# Reading a minibinder interface with a Nudix hydrolase

A site that mixes greasy side chains with acidic ones poses a chemical problem: a binder must cover the hydrophobic surface without stripping water from charges that it cannot pair. The target here, a Nudix hydrolase domain-containing protein from Pseudomonadota, presents such a site across a helix and nearby loops.

Target sequence: MSFADSYLGQLRALIGDRLVLMPGARIVIERADGCILLQKRTDFGLWGLPGGNAEEGEGLETVVIREVLEETGLIVSDVEPFGFGCDPHYETFQFPNGDRAQFFALMFYTRSFEGEPAVTDDESSAVGWFTPDGLPEMLPNMARSIDAYLRFKTTGKFQMI

Starting minibinder, 90 residues: SRFAELKRELADLLRRYARGDGVDPEAIIDVIEEALREVRRRPGTPEDIRLEIFLEVQERQLRRIMAGEGREHTAAVKAANAERFEKAFV

Modelled complex:
């Protein structure tokens, strides 16, 4: 789906660069060897987790399944929530075009997927599997999400970040 | 069942499309739309939801390609797509 066709893109046509409060989701996809799927974002040139913004009529599990399929080609199942990323310091962004958004993201994880990940759209330039102790150059909110996942695995407690 | 037959028909069309067998993308869309009507009548299990999402994304992709708004996928990409559909849903 192109940005112009998305809910956020259509909203921008009405409100310009005013700060938007945007619900969404992101996901830790963990391979059997503990590696996590990351994608390099075209807009910031930094790595992050698959995910995206809610469209009208979507629940956040649907957002995650759809965004992973669109962005990487993977079909995920058994997605489970582990935390929520909502700290304005880490979740407020100004994009290269001047637009501003403050994200509210339910964080999911799964170990269940079909297919091999690939770059499937213009929003990312690379995709790859990385160990949590050998991460590439990350968007800070995405690095925090991975740290939260590691704490969730250790504690079993839902992570507010 | 009719639903099971639609899934098998779609798998066959996706494989043939990947091989370059002259499959009209509109024929794939027609089967997708019928499968969407069927899956939307179901209880909405996690598998039903994943299938519905797959079908919606596939239709959007094909329509963009037919409209000249997207790049035609390679045979390898098409083959991988057919394989993941079959493994996940058939």
């Amino acid at each position: 789906m192109s940005f112009a066709d998305s809910y956020l893109g259509q909203l921008r046509a009405l409100i310009g660069d005013r700060l938007v409060l945007m619900p969404g989701a992101r996901i830790v996809i963990e391979r059997a060897d503990g590696c996590i799927l990351l994608q390099k974002r075209t807009d910031f040139g930094l790595w992050g987790l698959p995910g995206g913004n809610a469209e009208e009529g979507e629940g956040l599990e649907t957002v995650v399944i759809r965004e992973v399929l669109e962005e990487t080609g993977l079909i995920v199942s058994d997605v489970e929530p582990f935390g929520f990323g909502c700290d304005p310091h880490y979740e407020t962004f100004q994009f290269p075009n001047g637009d501003r958004a403050q994200f509210f993201a339910l964080m999911f994880y799964t170990r269940s997927f079909e297919g091999e990940p690939a770059v499937t759209d213009d929003e990312s330039s690379a995709v790859g599997w990385f160990t949590p102790d050998g991460l590439p150059e990350m968007l800070p909110n995405m690095a925090r999400s991975i740290d939260a996942y590691l704490r969730f695995k250790t504690t079993g407690k839902f992570q507010m970040i | 069942s009719r639903f099971a037959e639609l899934k098998r028909e779609l798998a066959d069309l996706l494989r043939r499309y990947a091989r370059g067998d002259g499959v009209d993308p509109e024929a794939i869309i027609d089967v997708i739309e019928e499968a969407l009507r069927e899956v939307r009548r179901r209880p909405g299990t996690p598998e039903d939801i994943r299938l519905e999402i797959f079908l919606e994304v596939q239709e959007r992709q094909l329509r963009r390609i037919m409209a000249g708004e997207g790049r035609e996928h390679t045979a390898a990409v098409k083959a991988a797509n057919a394989e993941r559909f079959e493994k996940a849903f058939v």

All structures and outcomes here are computed predictions, untested by experiment. Every mutation is in the binder, and each variant is compared with its parent, the best design so far.

## V to K at position 57

Problem: V57, on binder helix 3, rests against target L69 and E70. Is tighter or looser binding predicted with lysine?

Solution: Much looser, and no reliable bound structure emerges. Lysine probably forces a long, charged side chain into a spot suited to a small hydrophobic one.

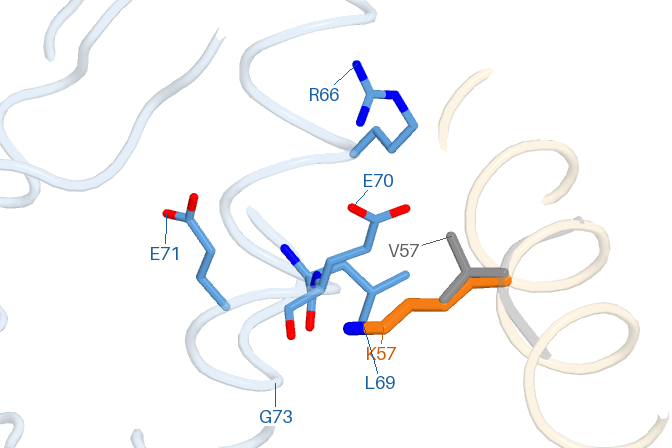
V to K at position 57, with the old side chain gray, the new one orange, and target residues, including L69 and E70, blue. The close-ups each come from a single predicted structure, whose polar contacts are dashed; the description keeps to bonds found in a majority of the models.

## A to Q at position 88 and F to H at position 89

Problem: On binder helix 4, A88 touches target I75 and E114, and F89 also meets I75. Do these mutations make the binder less effective in the prediction?

Solution: Yes, far less effective, with no dependable placement on the target. Both put polar groups beside target I75, which may spoil its hydrophobic cover, though their effects cannot be separated.

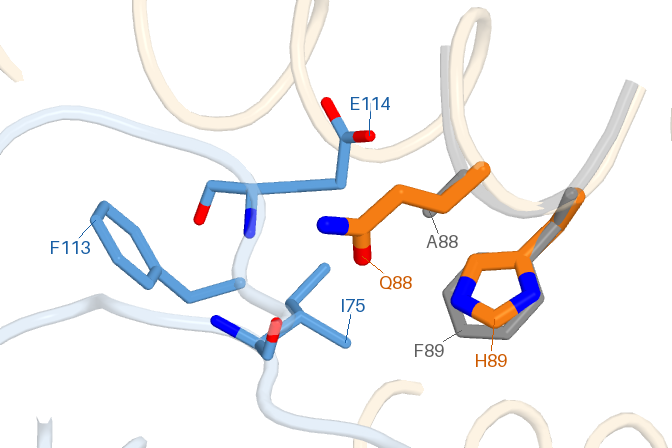
A to Q at position 88 and F to H at position 89, near target I75 and E114.

## R to H at position 50

Problem: R50, on binder helix 3, lies against target I65 and S77. A colleague expects histidine to bind more poorly. Does the prediction agree?

Solution: Yes, by a wide margin, and the binding geometry becomes uncertain. Histidine's short ring may lack the reach and flexibility that let arginine lie along this surface.

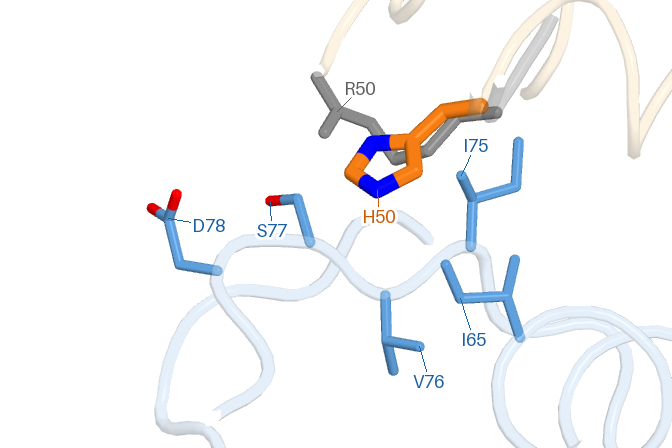
R to H at position 50, near target I65 and S77.

## F to I at position 54 and F to M at position 89

Problem: F54, on binder helix 3, covers target L69 and I75, while binder F89 touches the latter. What affinity change is expected?

Solution: A large decrease, leaving no trustworthy complex. Both replacements are hydrophobic, so aromatic size or shape probably matters at one or both positions.

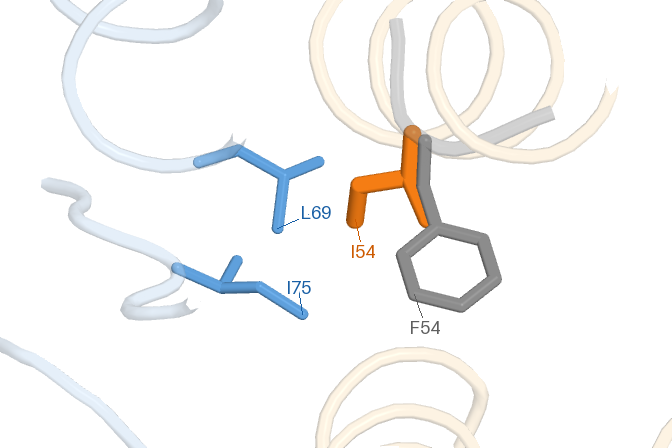
F to I at position 54, near target L69 and I75.

## R to E at position 60

Problem: R60, on binder helix 3, touches target M1 and forms a salt bridge with target E70. Is modelled binding tighter or looser with glutamate?

Solution: Far looser, without a well-defined binding mode. Reversing the charge likely turns attraction to target E70 into repulsion.

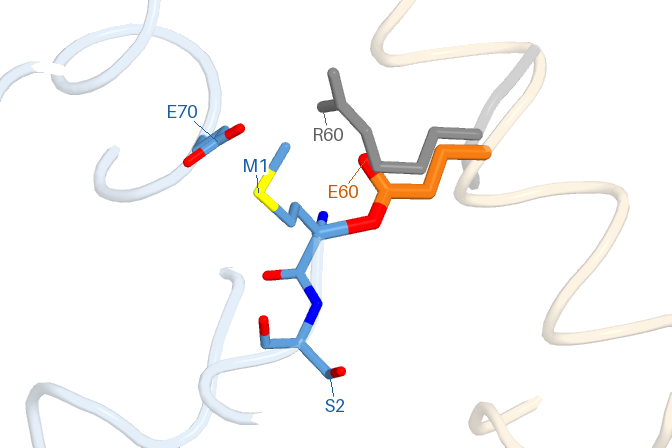
R to E at position 60, near target M1 and E70.

## R to K at position 60 and A to L at position 88

Problem: Binder R60 meets target M1 and E70, and binder A88 meets target I75 and E114. Is this variant predicted to bind less effectively?

Solution: No, more effectively, and it becomes the parent. K60 only grazes target M1, while L88 keeps alanine's partners. Binder R71 and K87 gain salt bridges to target D122 and E114, respectively. Leucine plausibly buries more of target I75, but neither mutation is tested alone.

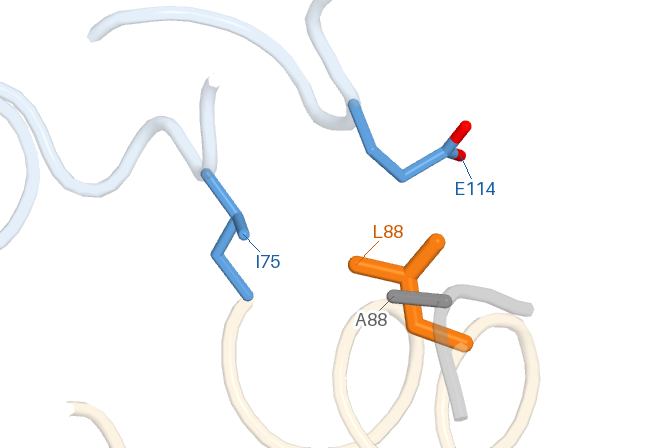
A to L at position 88, near target I75 and E114.

## V to W at position 77

Problem: V77, on binder helix 4, brushes target A118 and T120. Is a colleague justified in expecting poorer binding with tryptophan?

Solution: Yes, predicted binding weakens. W77 does settle against target T120, so the contacts do not explain the loss.

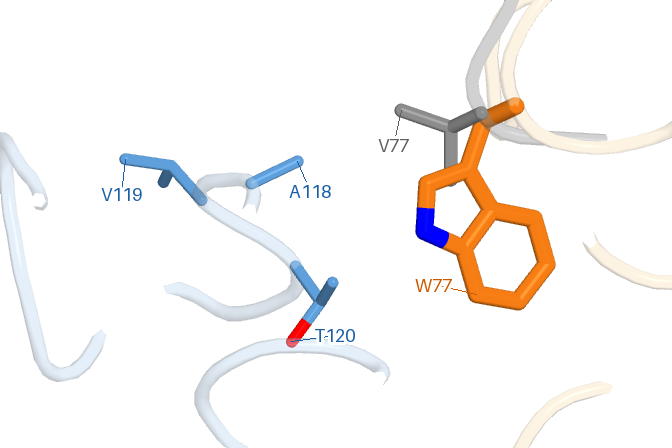
V to W at position 77, near target A118, V119 and T120.

## A to Q at position 80 and R to K at position 84

Problem: On binder helix 4, A80 has no lasting target contact. R84 hydrogen-bonds to the backbone of target G73 and lies against G73, I75, E114 and G115. How is affinity expected to change?

Solution: It is predicted to rise greatly, and both mutations are carried forward. Q80 reaches target G115 and E116, hydrogen-bonding to the E116 backbone, while K84 retains most of arginine's contacts. Both the added bond and a slimmer residue at 84 may contribute.

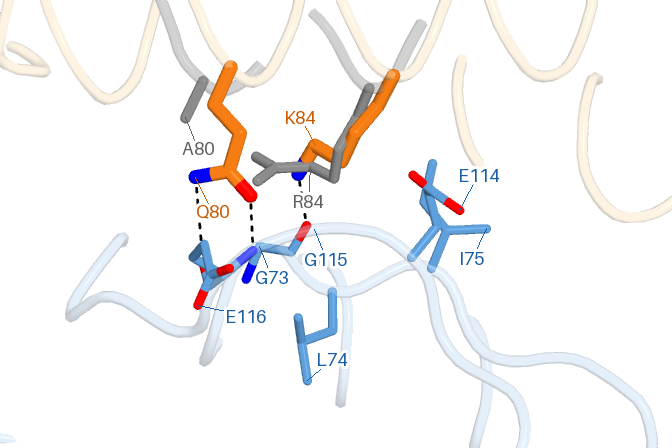
A to Q at position 80 and R to K at position 84, near target G73, I75, G115 and E116.

## R to W at position 50 and H to G at position 73

Problem: In this parent, R50 touches target S77, and H73, in a binder loop, hydrogen-bonds to the backbone of target T120. Do the mutations impair modelled binding?

Solution: Yes, severely, and the binder cannot be placed with confidence. Tryptophan may fit poorly, while glycine removes a hydrogen-bonding side chain and may loosen the loop. Either could be responsible.

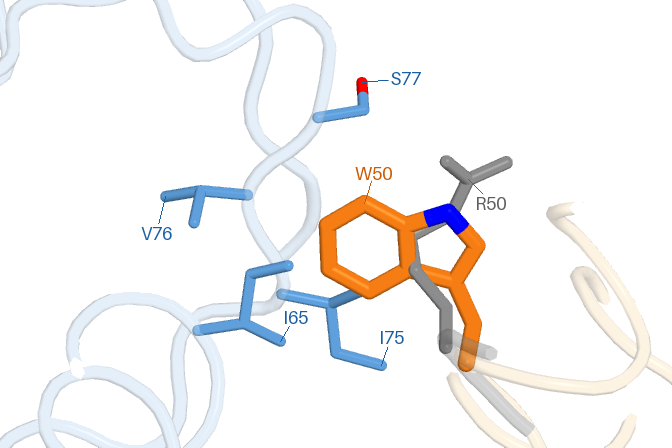
R to W at position 50, near target I65 and S77.

## R to L at position 71 and Q to A at position 80

Problem: Binder loop residue R71 skims target V119, D121 and D122, and binder Q80 engages target G115 and E116. A colleague suspects that this variant binds more poorly. Does it?

Solution: Yes, according to the prediction. L71 lies against target V119, T120 and D121, but A80 makes no steady contact. Losing glutamine's backbone hydrogen bond may outweigh anything leucine adds.

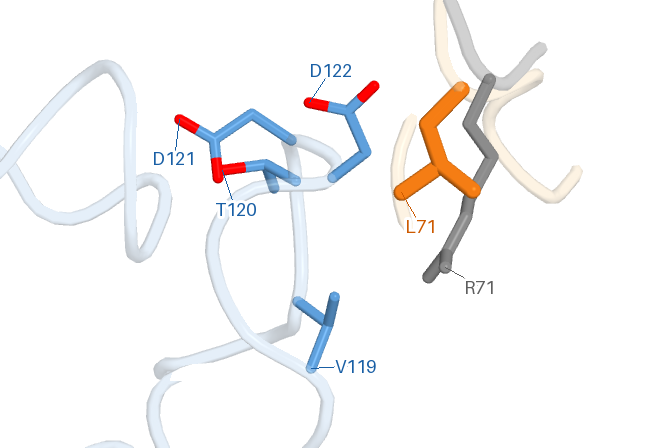
R to L at position 71, near target V119, T120 and D121.

## K to R at position 60 and K to R at position 84

Problem: Binder K60 now touches target M1 and pairs with E70. Binder K84 bonds to the target G73 backbone and touches I75, E114 and G115. Is tighter or looser binding predicted with two arginines?

Solution: Much looser, although those contacts survive. R60 adds a salt bridge to target E55 but approaches the positive target R66, and R84 adds contact with target G73. Repulsion or crowding is possible, but the contacts give no clear explanation.

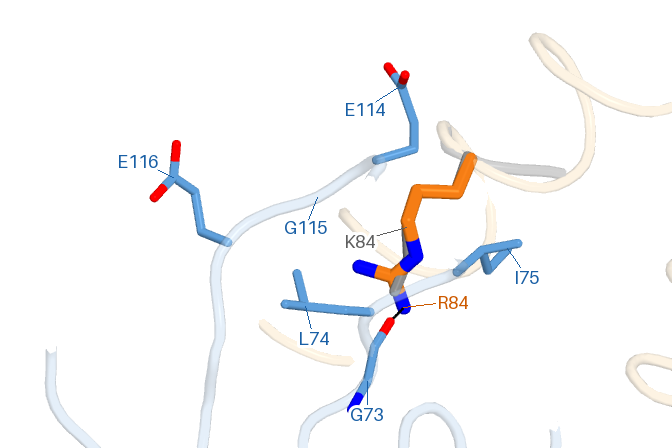
K to R at position 84, near target G73, I75 and E114.

## D to E at position 48 and K to R at position 60

Problem: On binder helix 3, D48 has no regular target partner, while K60 meets target M1 and E70. Is this variant computed to be less effective?

Solution: No, about equally effective, and the parent stays. E48 remains unengaged, and R60 keeps both partners despite nearing target R66. Arginine seems tolerable at 60, which points toward position 84 in the preceding loss.

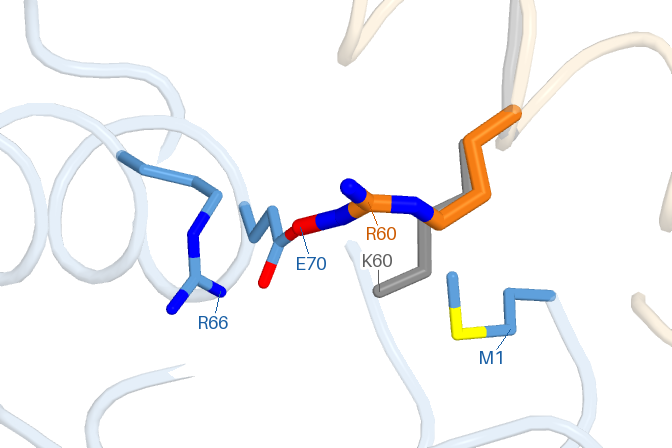
K to R at position 60, near target M1, R66 and E70.

## F to Q at position 54

Problem: Binder F54 covers target L69 and I75. A colleague thinks glutamine weakens binding. Would you agree?

Solution: The prediction strongly supports the colleague, and no reliable complex results. A polar amide is probably a poor substitute for a ring that shields two hydrophobic side chains from water.

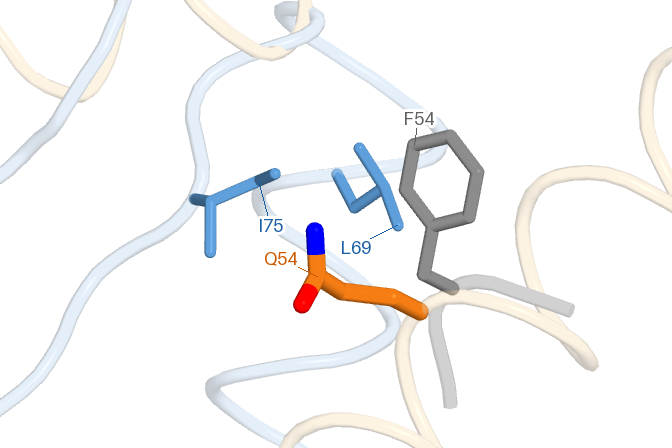
F to Q at position 54, near target L69 and I75.

## K to L at position 84

Problem: Binder K84 donates a hydrogen bond to the target G73 backbone and touches target I75, E114 and G115. What affinity change is expected with leucine?

Solution: An increase, making this variant the parent. L84 gives up the hydrogen bond but keeps the other three contacts. Binder V77 now rests on target T120, while binder K87 loses its packing against target E114. Leucine likely covers this surface without the cost of partly burying a charge.

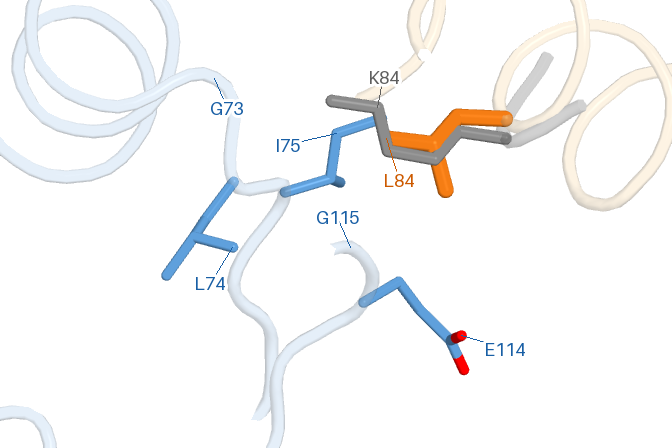
K to L at position 84, near target I75, E114 and G115.

## I to R at position 53 and R to V at position 71

Problem: I53, on binder helix 3, nestles against target T62, I65 and R66, while binder R71 grazes target V119, D121 and D122. Does predicted binding tighten or loosen?

Solution: It loosens. R53 keeps target T62 and I65 but loses R66, and V71 touches target D121 and D122. Binder Q61 gains a hydrogen bond to the target T120 backbone, and binder R64 a salt bridge to target D122. Placing a positive charge in isoleucine's niche may outweigh these gains, though valine could also contribute.

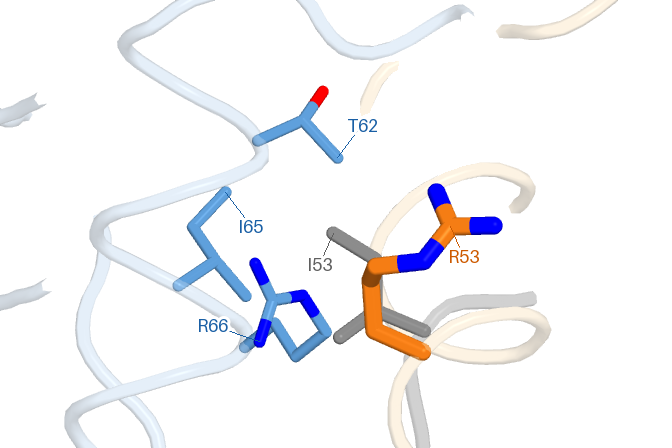
I to R at position 53, near target T62, I65 and R66.

## R to H at position 71

Problem: Binder R71 makes only glancing contact with target V119, D121 and D122. Does histidine make the modelled binder less effective?

Solution: No, it is about as effective, and the parent is retained. H71 hydrogen-bonds to target D122, but competition from water may leave that bond worth little.

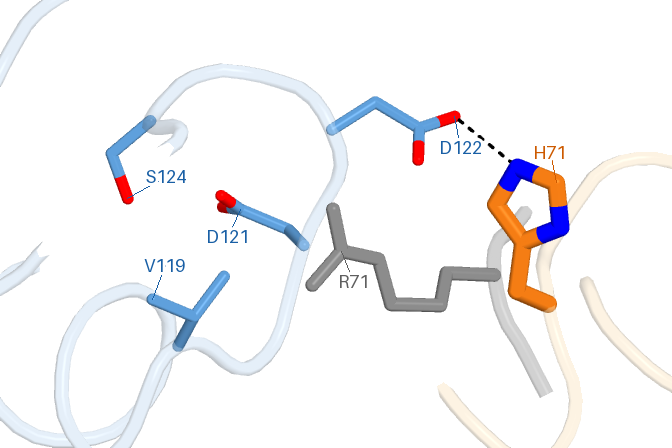
R to H at position 71, near target V119, D121 and D122.

## K to R at position 60 and L to Y at position 84

Problem: Binder K60 pairs with target E70 near R66, and binder L84 covers target I75, E114 and G115. A colleague anticipates poorer binding. Is that borne out?

Solution: Yes, predicted binding is far poorer. R60 bridges target E55 and E70, still near R66. Y84 loses target I75, and binder V77 loses target T120. Since arginine at 60 appears tolerable in another variant, tyrosine's bulk is the likelier cause.

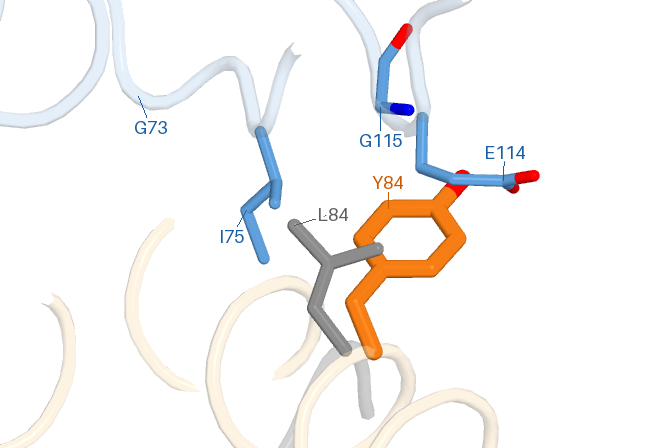
L to Y at position 84, near target I75, E114 and G115.

## What this target wants

The best design is the K to L variant at position 84: SRFAELKRELADLLRRYARGDGVDPEAIIDVIEEALREVRRRPGTPEDIRLEIFLEVQEKQLRRIMAGEGREHTAAVKAQNAELFEKLFV

Relative to the start, it carries R to K at position 60, A to Q at position 80, R to L at position 84 and A to L at position 88. It is predicted to bind far better, with a confidently modelled interface.

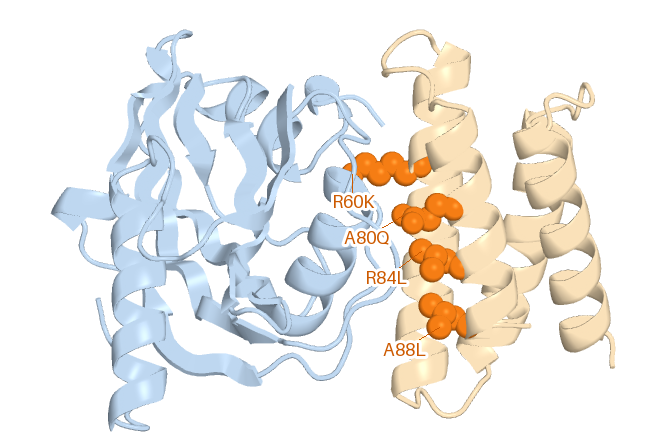
The final complex, with the target pale blue, the binder pale orange and side chains that differ from the start as orange spheres.

The predictions favor a hydrophobic center. On binder helix 3, I53, F54 and V57 cover the target surface around I65, L69 and I75, and on helix 4, leucines at 84 and 88 close around target I75. Phenylalanine is the safer choice at binder position 89, although it is never changed alone.

Around that center, the predictions favor a binder with a long arginine at 50, a positive residue at 60 for target E70, and glutamine at 80 to reach the target backbone. Binder position 71 accepts arginine or histidine. They argue against polar or charged replacements in the center, a negative charge at 60, tryptophan at 77 and probably bulky residues at 84.